Side-chain swaps in an antibody against a DUF2267 protein

The surface this antibody Fv covers is mostly helical, with adjoining loops, and it mixes acidic side chains with hydrophobic ones. It belongs to the target, a DUF2267 domain-containing protein from Nostocales. Nothing here is measured in a laboratory: every structure and outcome is a computed prediction.

Target sequence: MEYEQFLDAASQLPFIPDRETADAAVKAVLGILASKLDEEQAHQLTDNLPEPLNYQRLHSHQARKLPISADEYIAVICEQFKLDDIQASELIQETLRVTKEAVKDKIQELTSRLPADWSALIEAA

Starting antibody: VH: EVHLVESGGGLVQPGRSLRLSCAASGFTFSDYAMHWVRQAPGKGLEWVSDISDTGSYTGYADSVKGRFTVSRDNAKNSLYLQMNSLRGEDTAIYYCAKGARFKGRSSNRLMDVWGQGTTVTVSS VL: DIQMTQSPILLSASVGDRVTITCRASQSVLSFLNWYQQRTNGSPRLLIYAASSLASGVPSRFSGSGSGTDFTLTINSLQPDDEADYYCQQILRVRGLTFGAGTRLEIK

Backbone model:
Amino acid sequence: MEYEQFLDAASQLPFIPDRETADAAVKAVLGILASKLDEEQAHQLTDNLPEPLNYQRLHSHQARKLPISADEYIAVICEQFKLDDIQASELIQETLRVTKEAVKDKIQELTSRLPADWSALIEAA
Amino acid sequence: EVHLVESGGGLVQPGRSLRLSCAASGFTFSDYAMHWVRQAPGKGLEWVSDISDTGSYTGYADSVKGRFTVSRDNAKNSLYLQMNSLRGEDTAIYYCAKGARFKGRSSNRLMDVWGQGTTVTVSS
Amino acid sequence: DIQMTQSPILLSASVGDRVTITCRASQSVLSFLNWYQQRTNGSPRLLIYAASSLASGVPSRFSGSGSGTDFTLTINSLQPDDEADYYCQQILRVRGLTFGAGTRLEIK
């Protein structure tokens, strides 16, 4: 799995104007997910992802270890990228779809400790 | 006033092809994602396909993937559905639907205006 | 696929009544649920989006509620023009926008 596949997926969305925005979006989506996971699961996630999606980069949001809900996750992405709820959900899900392709059958174990709302969002992707 | 008008339906034999058109007016067509949704006789609604405002992204329901192709011509304000290898279960009224515009960008998932539909009958 | 189950399948009510139609998703769709109206021989019309937001031009007697797996469309003070089929649709899953099977509302 190459990083370009993540950028291609995000760039398909009509509200993502360029690859620089796609790059920022992929990193934000996965950075928040990695920060929601515990250390063990965050390593399992990032070990299956291509550079630059490594533990050091994604888990650098440690100061944001907030117990946020799936709705708050969507809201953070809305605020950062000036999107509505539906657009932010599309961005998150498209990024998670490619992530699930990269981690394959490990996705179930990676999400086993997440609350039901997070699991629903990831499973819908 | 936003209007969507489907055409190209008809009676065809199984295995044959048909091309549907949707003519759009009353809005800037190139700003919006578009959808195809179908409804078999006496049945509910089934999402078939979508296409982004530029045409760079398309999606398909599993039941039609590989057989149907959605396309658009923004210069002609037209949406198309090429339907190949038609089967009896493809018999339905086919609607086109406009995506919504929200905060200056379209969303793929809201279908705020629908056409009147065109009927496709696949029968021996 | 996320399955959407509507109930009742058929509902009969009188003008002025308050009616409710329910929609259950096989897994959480958060608040990403739409409601549509389709009158006999008519095209679908968006009523409610995002579980509870009224679409443009929809009378305030229509309301939607719920989140997660259980959703309700409510029509207060039923009017003759409300005789129709009603469909829920989940919009959480990007590539699989599934509809419920529909509820037919008949006016007595």

Numbering runs sequentially along each chain. Antibody residues are marked HC (heavy chain) or LC (light chain), and unmarked residues are the target's. Each variant is built on, and compared with, the best design so far, called the incumbent.

Versus the starting design, HC Phe102Ile + HC Arg105Tyr is probably a much weaker binder. Both swaps lie in CDR-H3, where HC Phe102 rests on Asp84 and HC Arg105 lies against Phe15, hydrogen bonding to its backbone. The variant has no reliable pose, so its contacts cannot explain the loss.

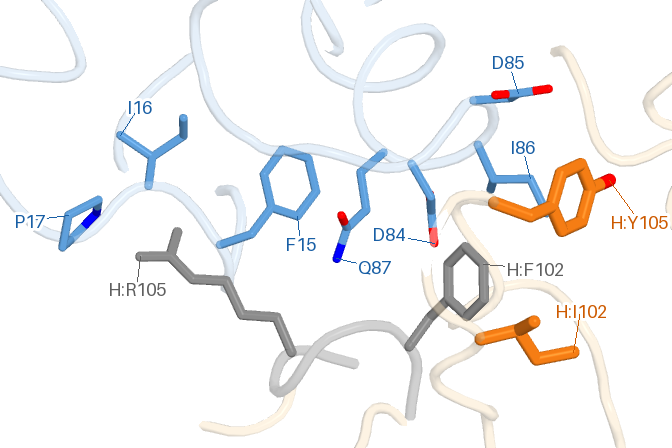
HC Phe102Ile + HC Arg105Tyr, laid onto the earlier pose near Phe15, Asp84 and Ile86, with old side chains gray, new ones orange and target residues blue. Each close-up shows one of several predicted models, with close polar atoms joined by dashes; a bond that most other predictions lack is treated as absent in the text.

For HC Phe102Ile + HC Arg105Tyr + LC Ser28Leu, the predicted outcome is a large improvement in target engagement. HC Ile102 touches Asp84, Ile86 and Gln87, and its backbone hydrogen bonds to Gln87. HC Tyr105 lies against Pro14 and Phe15, natural partners for an aromatic ring. In CDR-L1, where serine only grazed Ala120, LC Leu28 meets Ala116 and Asp117.

Elsewhere, HC Lys103 gains a hydrogen bond to the Leu83 backbone, HC Asn108 loses its bond to Glu90, and HC Arg109 gives up its Ser89 hydrogen bond and Glu90 salt bridge. Only LC Ser28Leu separates this variant from the previous one, so the leucine is decisive in this background, perhaps by anchoring the edge of the interface. All three swaps carry forward.

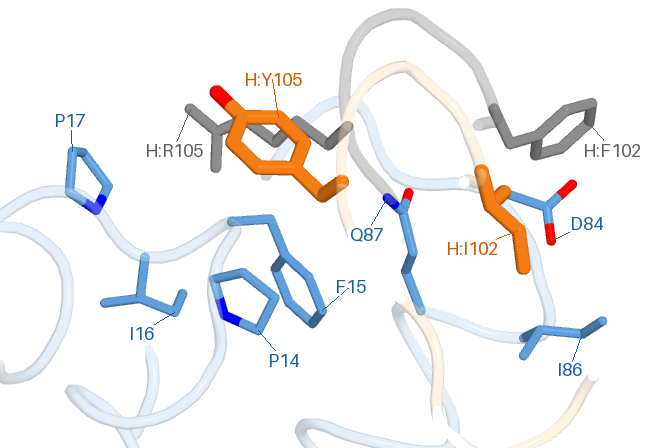
HC Phe102Ile and HC Arg105Tyr beside Pro14, Phe15, Asp84, Ile86 and Gln87.

With HC Tyr57Arg + HC Arg109Glu + LC Arg93Lys, modelled binding falls far below the incumbent's. The pose shifts. In CDR-H2, HC Tyr57 hydrogen bonds to Gln12, whereas arginine only brushes Gln12 and Glu94. LC Lys93 keeps its predecessor's contact with Ala124 from CDR-L3. In CDR-H3, HC Glu109 still touches Ile86 and Glu90, but it lacks the arginine's hydrogen bond to Gln93 and puts negative charge beside Glu90. Repulsion is a plausible cause.

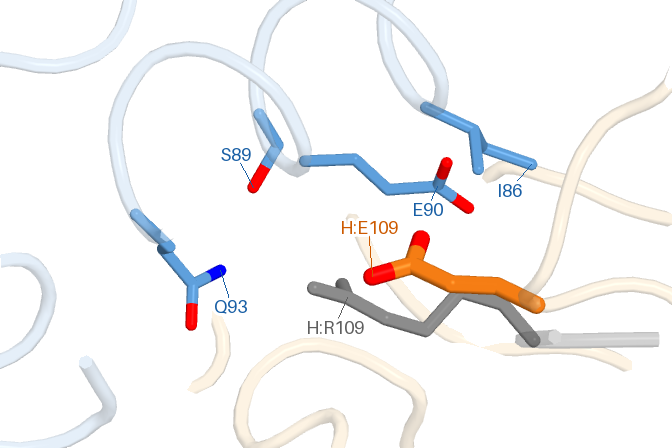
HC Arg109Glu beside Ile86, Glu90 and Gln93.

The HC Tyr57Arg + HC Arg109Glu + LC Val94Ser variant is expected to associate far less readily than the incumbent. No dependable pose emerges. LC Val94 only skims Gln93 and Ala124, so suspicion falls on the repeated HC pair, though neither swap is isolated.

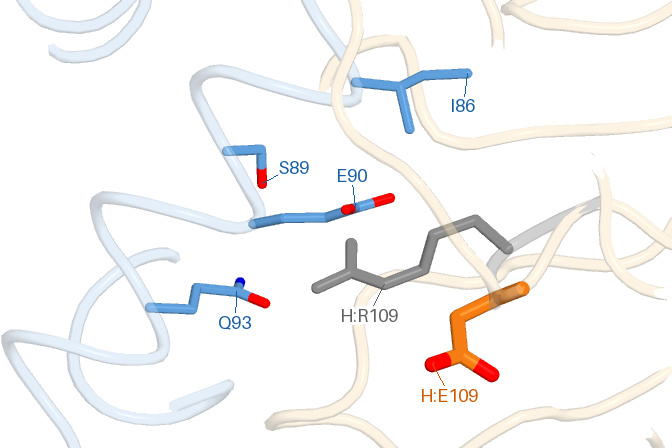
HC Arg109Glu, laid onto the earlier pose near Ile86, Glu90 and Gln93.

Given HC Arg109Ser + LC Arg95Glu, the antibody is predicted to bind much less strongly. LC Arg95 sits near the like-charged Arg97, so reversing its charge looks reasonable. Serine, however, is probably too short to replace HC Arg109 against Ile86, Glu90 and Gln93. The pose is too uncertain to confirm either idea.

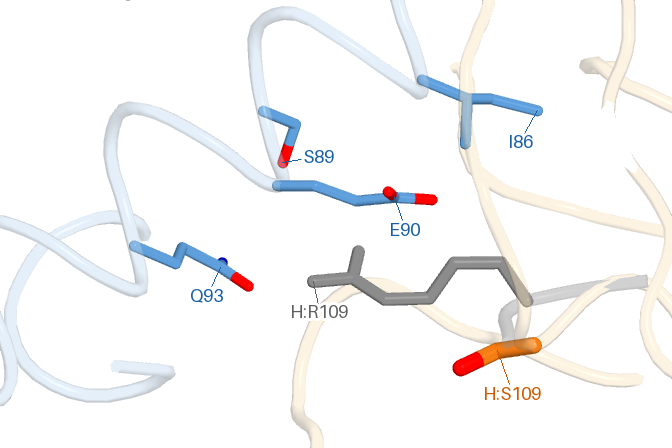
HC Arg109Ser, laid onto the earlier pose near Ile86, Glu90 and Gln93.

Against the incumbent, HC Tyr57Lys + LC Tyr49Phe + LC Leu92Val is probably a far weaker binder. The swaps alter the Gln12 contact, a framework residue resting on Ile86, and LC Leu92, which touches Ala124 and bonds through its backbone to Gln93. Even conservative swaps change shape, but with no settled pose the cause stays open.

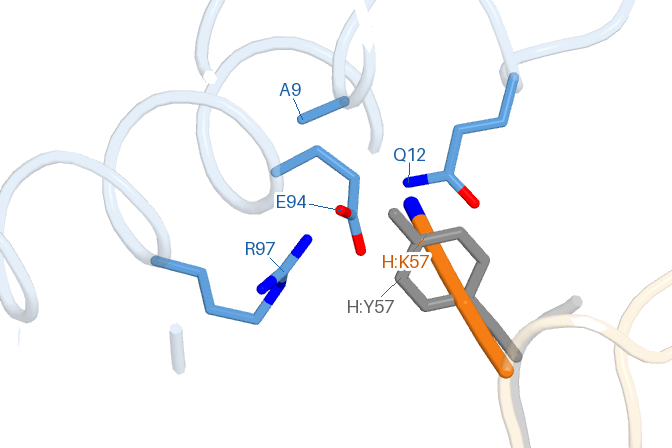
HC Tyr57Lys, laid onto the earlier pose near Gln12, Glu94 and Arg97.

The computed effect of LC Leu30Ile + LC Leu92Phe + LC Val94Ser on engagement is a large loss. In the incumbent, LC Leu30 meets Asp117 and LC Leu92 meets Ala124. Different branching or a bulky ring may fit these helical surfaces poorly, though no trustworthy pose is available to show it.

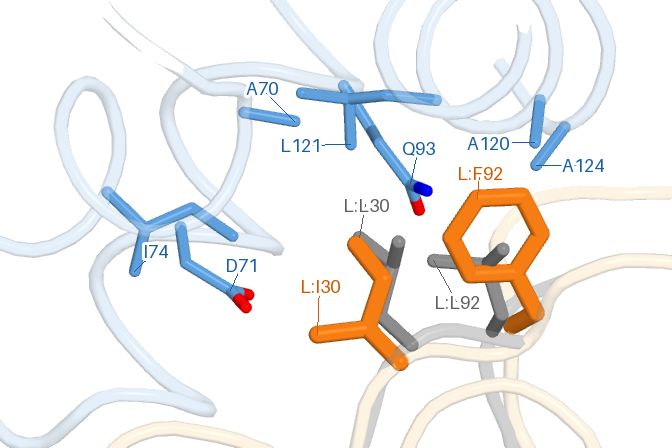
LC Leu30Ile and LC Leu92Phe, laid onto the earlier pose near Ala70, Gln93, Leu121 and Ala124.

For HC Ser107Asp + LC Phe32Tyr, predicted binding drops steeply, and the pose is unresolved. HC Ser107 in CDR-H3 hydrogen bonds to Glu90, which would tend to repel aspartate. LC Phe32 in CDR-L1 nestles among Ile74, Asp85, Ile86 and Ser89, where an added hydroxyl may lack room. Either could be responsible.

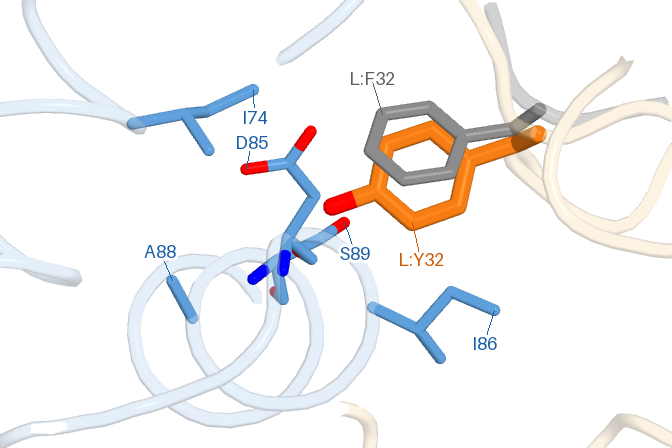
LC Phe32Tyr, laid onto the earlier pose near Ile74, Asp85, Ile86 and Ser89.

The HC Arg109Tyr + LC Leu30Ala variant should, by prediction, associate much less readily. Tyrosine lacks the arginine's flexibility and its positive charge beside Glu90, while alanine removes most of the side chain that meets Asp117. These remain inferences, since the antibody finds no convincing placement.

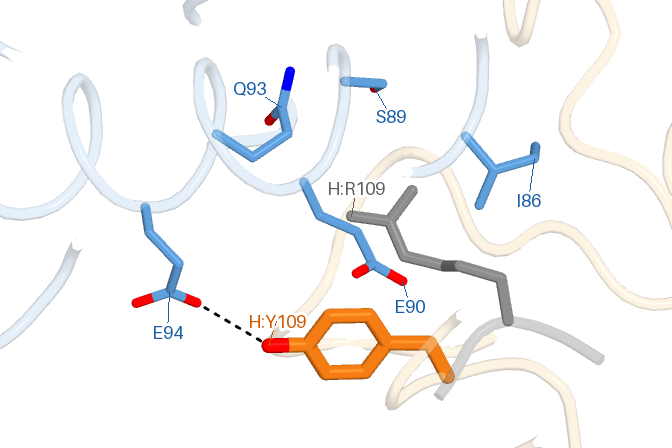
HC Arg109Tyr near Ile86, Glu90, Gln93 and Glu94.

If the incumbent takes HC Tyr105Arg + LC Leu92Phe + LC Arg93Ile, it is expected to bind far less strongly. Restoring arginine removes the ring against Pro14 and Phe15, and both LC swaps alter residues touching Ala124. The uncertain pose leaves their shares of the loss unknown.

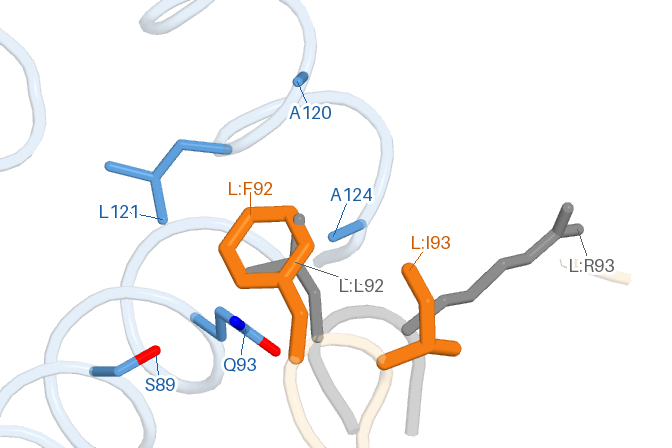
LC Leu92Phe and LC Arg93Ile near Gln93, Leu121 and Ala124.

Compared with the incumbent, HC Arg109Glu + LC Phe32Leu is probably much weaker, and it lacks a credible pose. Glutamate would again face Glu90, and leucine offers less surface than the ring lying against Ile74 and Ile86. Every variant containing HC Glu109 has fared badly, although always alongside other swaps.

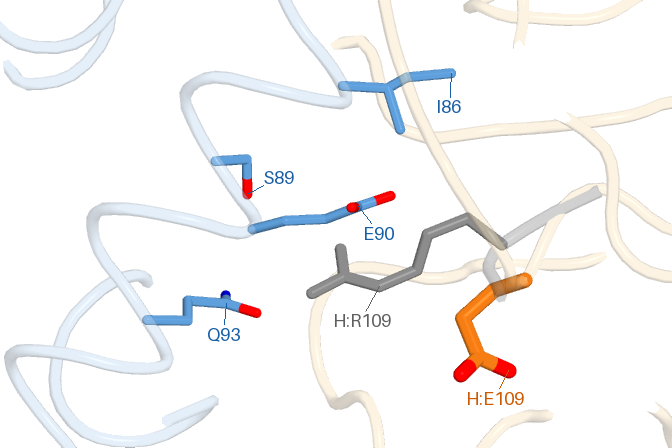
HC Arg109Glu, laid onto the earlier pose near Ile86, Glu90 and Gln93.

The modelled outcome of HC Ser107Lys + LC Phe32Val + LC Val94Tyr is a large loss of engagement. Lysine suits Glu90 in charge but is much longer than the serine bonded there. Valine may underfill the space of LC Phe32, and tyrosine adds bulk near Gln93 and Ala124. No firm pose distinguishes these possibilities.

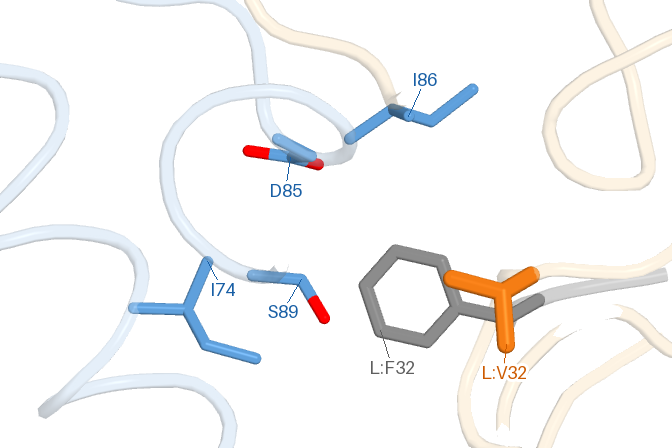
LC Phe32Val, laid onto the earlier pose near Ile74, Asp85, Ile86 and Ser89.

With HC Ile102Leu + HC Leu110Val, computed binding is far poorer than the incumbent's. The contacts of HC Ile102 with Asp84, Ile86 and Gln87 vanish, as does the slight touch of HC Leu110 on Ile86. HC Lys103 also loses its bond to the Leu83 backbone. These modest swaps remove no polar group, which suggests that side-chain branching helps position CDR-H3.

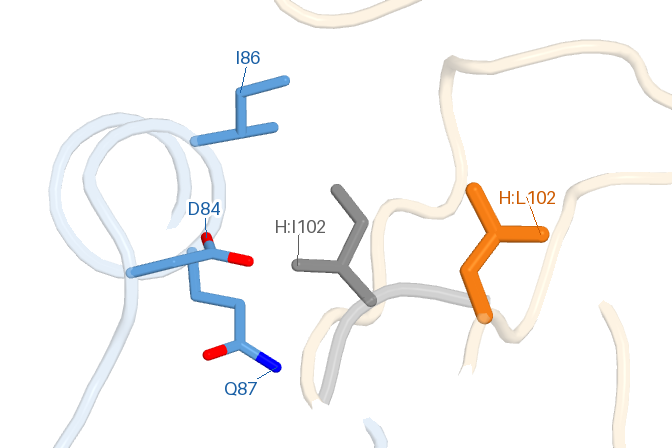
HC Ile102Leu near Asp84, Ile86 and Gln87.

The HC Tyr57Phe + HC Leu110Trp + LC Ile91Leu variant is predicted to associate far less readily. Phenylalanine lacks the hydroxyl available to bond with Gln12, and the other swaps may crowd or reshape the packing around Ile86. Its pose is too doubtful to say which matters.

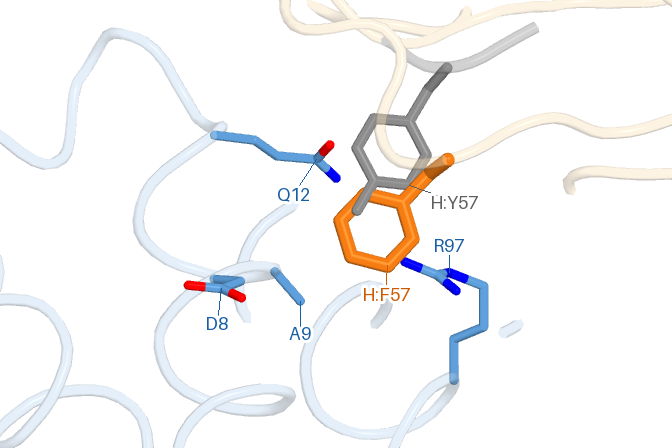
HC Tyr57Phe near Ala9, Gln12 and Arg97.

Edited by HC Tyr57Trp + HC Leu110Glu + LC Arg95Tyr, the antibody is expected to bind much less strongly. Tryptophan enlarges the ring at Gln12, and glutamate brings charge toward hydrophobic Ile86. Removing the like charge near Arg97 evidently does not compensate, and no clear pose explains the result.

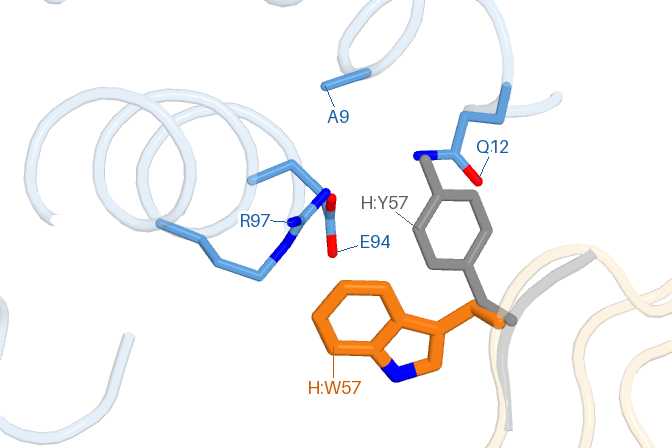
HC Tyr57Trp, laid onto the earlier pose near Gln12, Glu94 and Arg97.

Versus the incumbent, HC Tyr57Arg + HC Lys103Asn is probably the stronger binder. HC Arg57 still touches Gln12 and trades the hydrogen bond there for a salt bridge with Glu94, despite nearby Arg97. HC Asn103 exchanges the lysine's Leu83 and Asp84 contacts for hydrogen bonds to the Lys82 backbone and Gln87. LC Arg93 loses touch with Ala124. Neither swap can claim the gain alone, but the earlier losses with HC Arg57 now point toward their shared HC Arg109Glu. Both swaps carry forward.

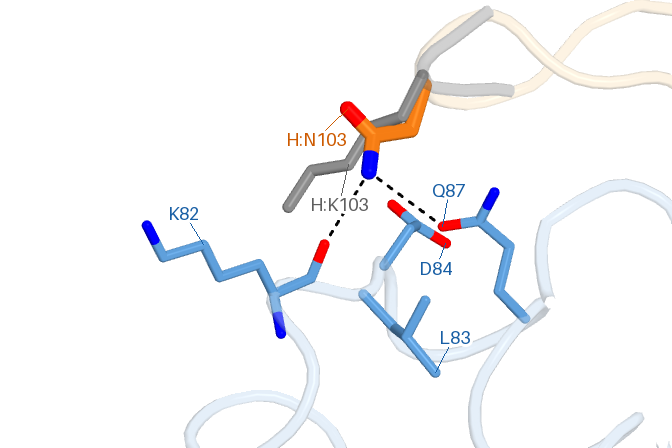
HC Lys103Asn beside Lys82, Leu83, Asp84 and Gln87.

The best design overall thus carries HC Tyr57Arg + HC Phe102Ile + HC Lys103Asn + HC Arg105Tyr + LC Ser28Leu. It is predicted to bind far better than the start, with a confidently modelled interface.

Final antibody: VH: EVHLVESGGGLVQPGRSLRLSCAASGFTFSDYAMHWVRQAPGKGLEWVSDISDTGSRTGYADSVKGRFTVSRDNAKNSLYLQMNSLRGEDTAIYYCAKGARINGYSSNRLMDVWGQGTTVTVSS VL: DIQMTQSPILLSASVGDRVTITCRASQLVLSFLNWYQQRTNGSPRLLIYAASSLASGVPSRFSGSGSGTDFTLTINSLQPDDEADYYCQQILRVRGLTFGAGTRLEIK

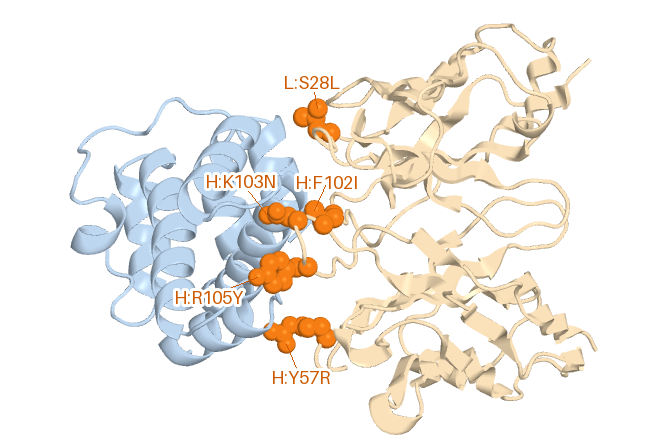
The whole final complex, with the target pale blue, the antibody pale orange and side chains that differ from the start as orange spheres.

The predictions favor close packing around Ile86, supplied by HC Ile102, HC Arg109, LC Phe32, LC Tyr49, LC Ala50 and LC Ile91. They favor an aromatic ring at HC 105 against Pro14 and Phe15, and leucines at LC 28, 30 and 92 along the stretch from Ala116 to Ala124. Among polar contacts, they favor arginine at HC 109 for Gln93, serine at HC 107 for Glu90, serine at HC 56 for Gln12, and arginine at HC 57 for Glu94 together with asparagine at HC 103 for the Lys82 backbone and Gln87. They argue against acidic side chains facing Glu90, replacing LC Phe32, and even conservative reshaping around Ile86. Because the swaps come in groups, these preferences are firmer for combinations than for single positions.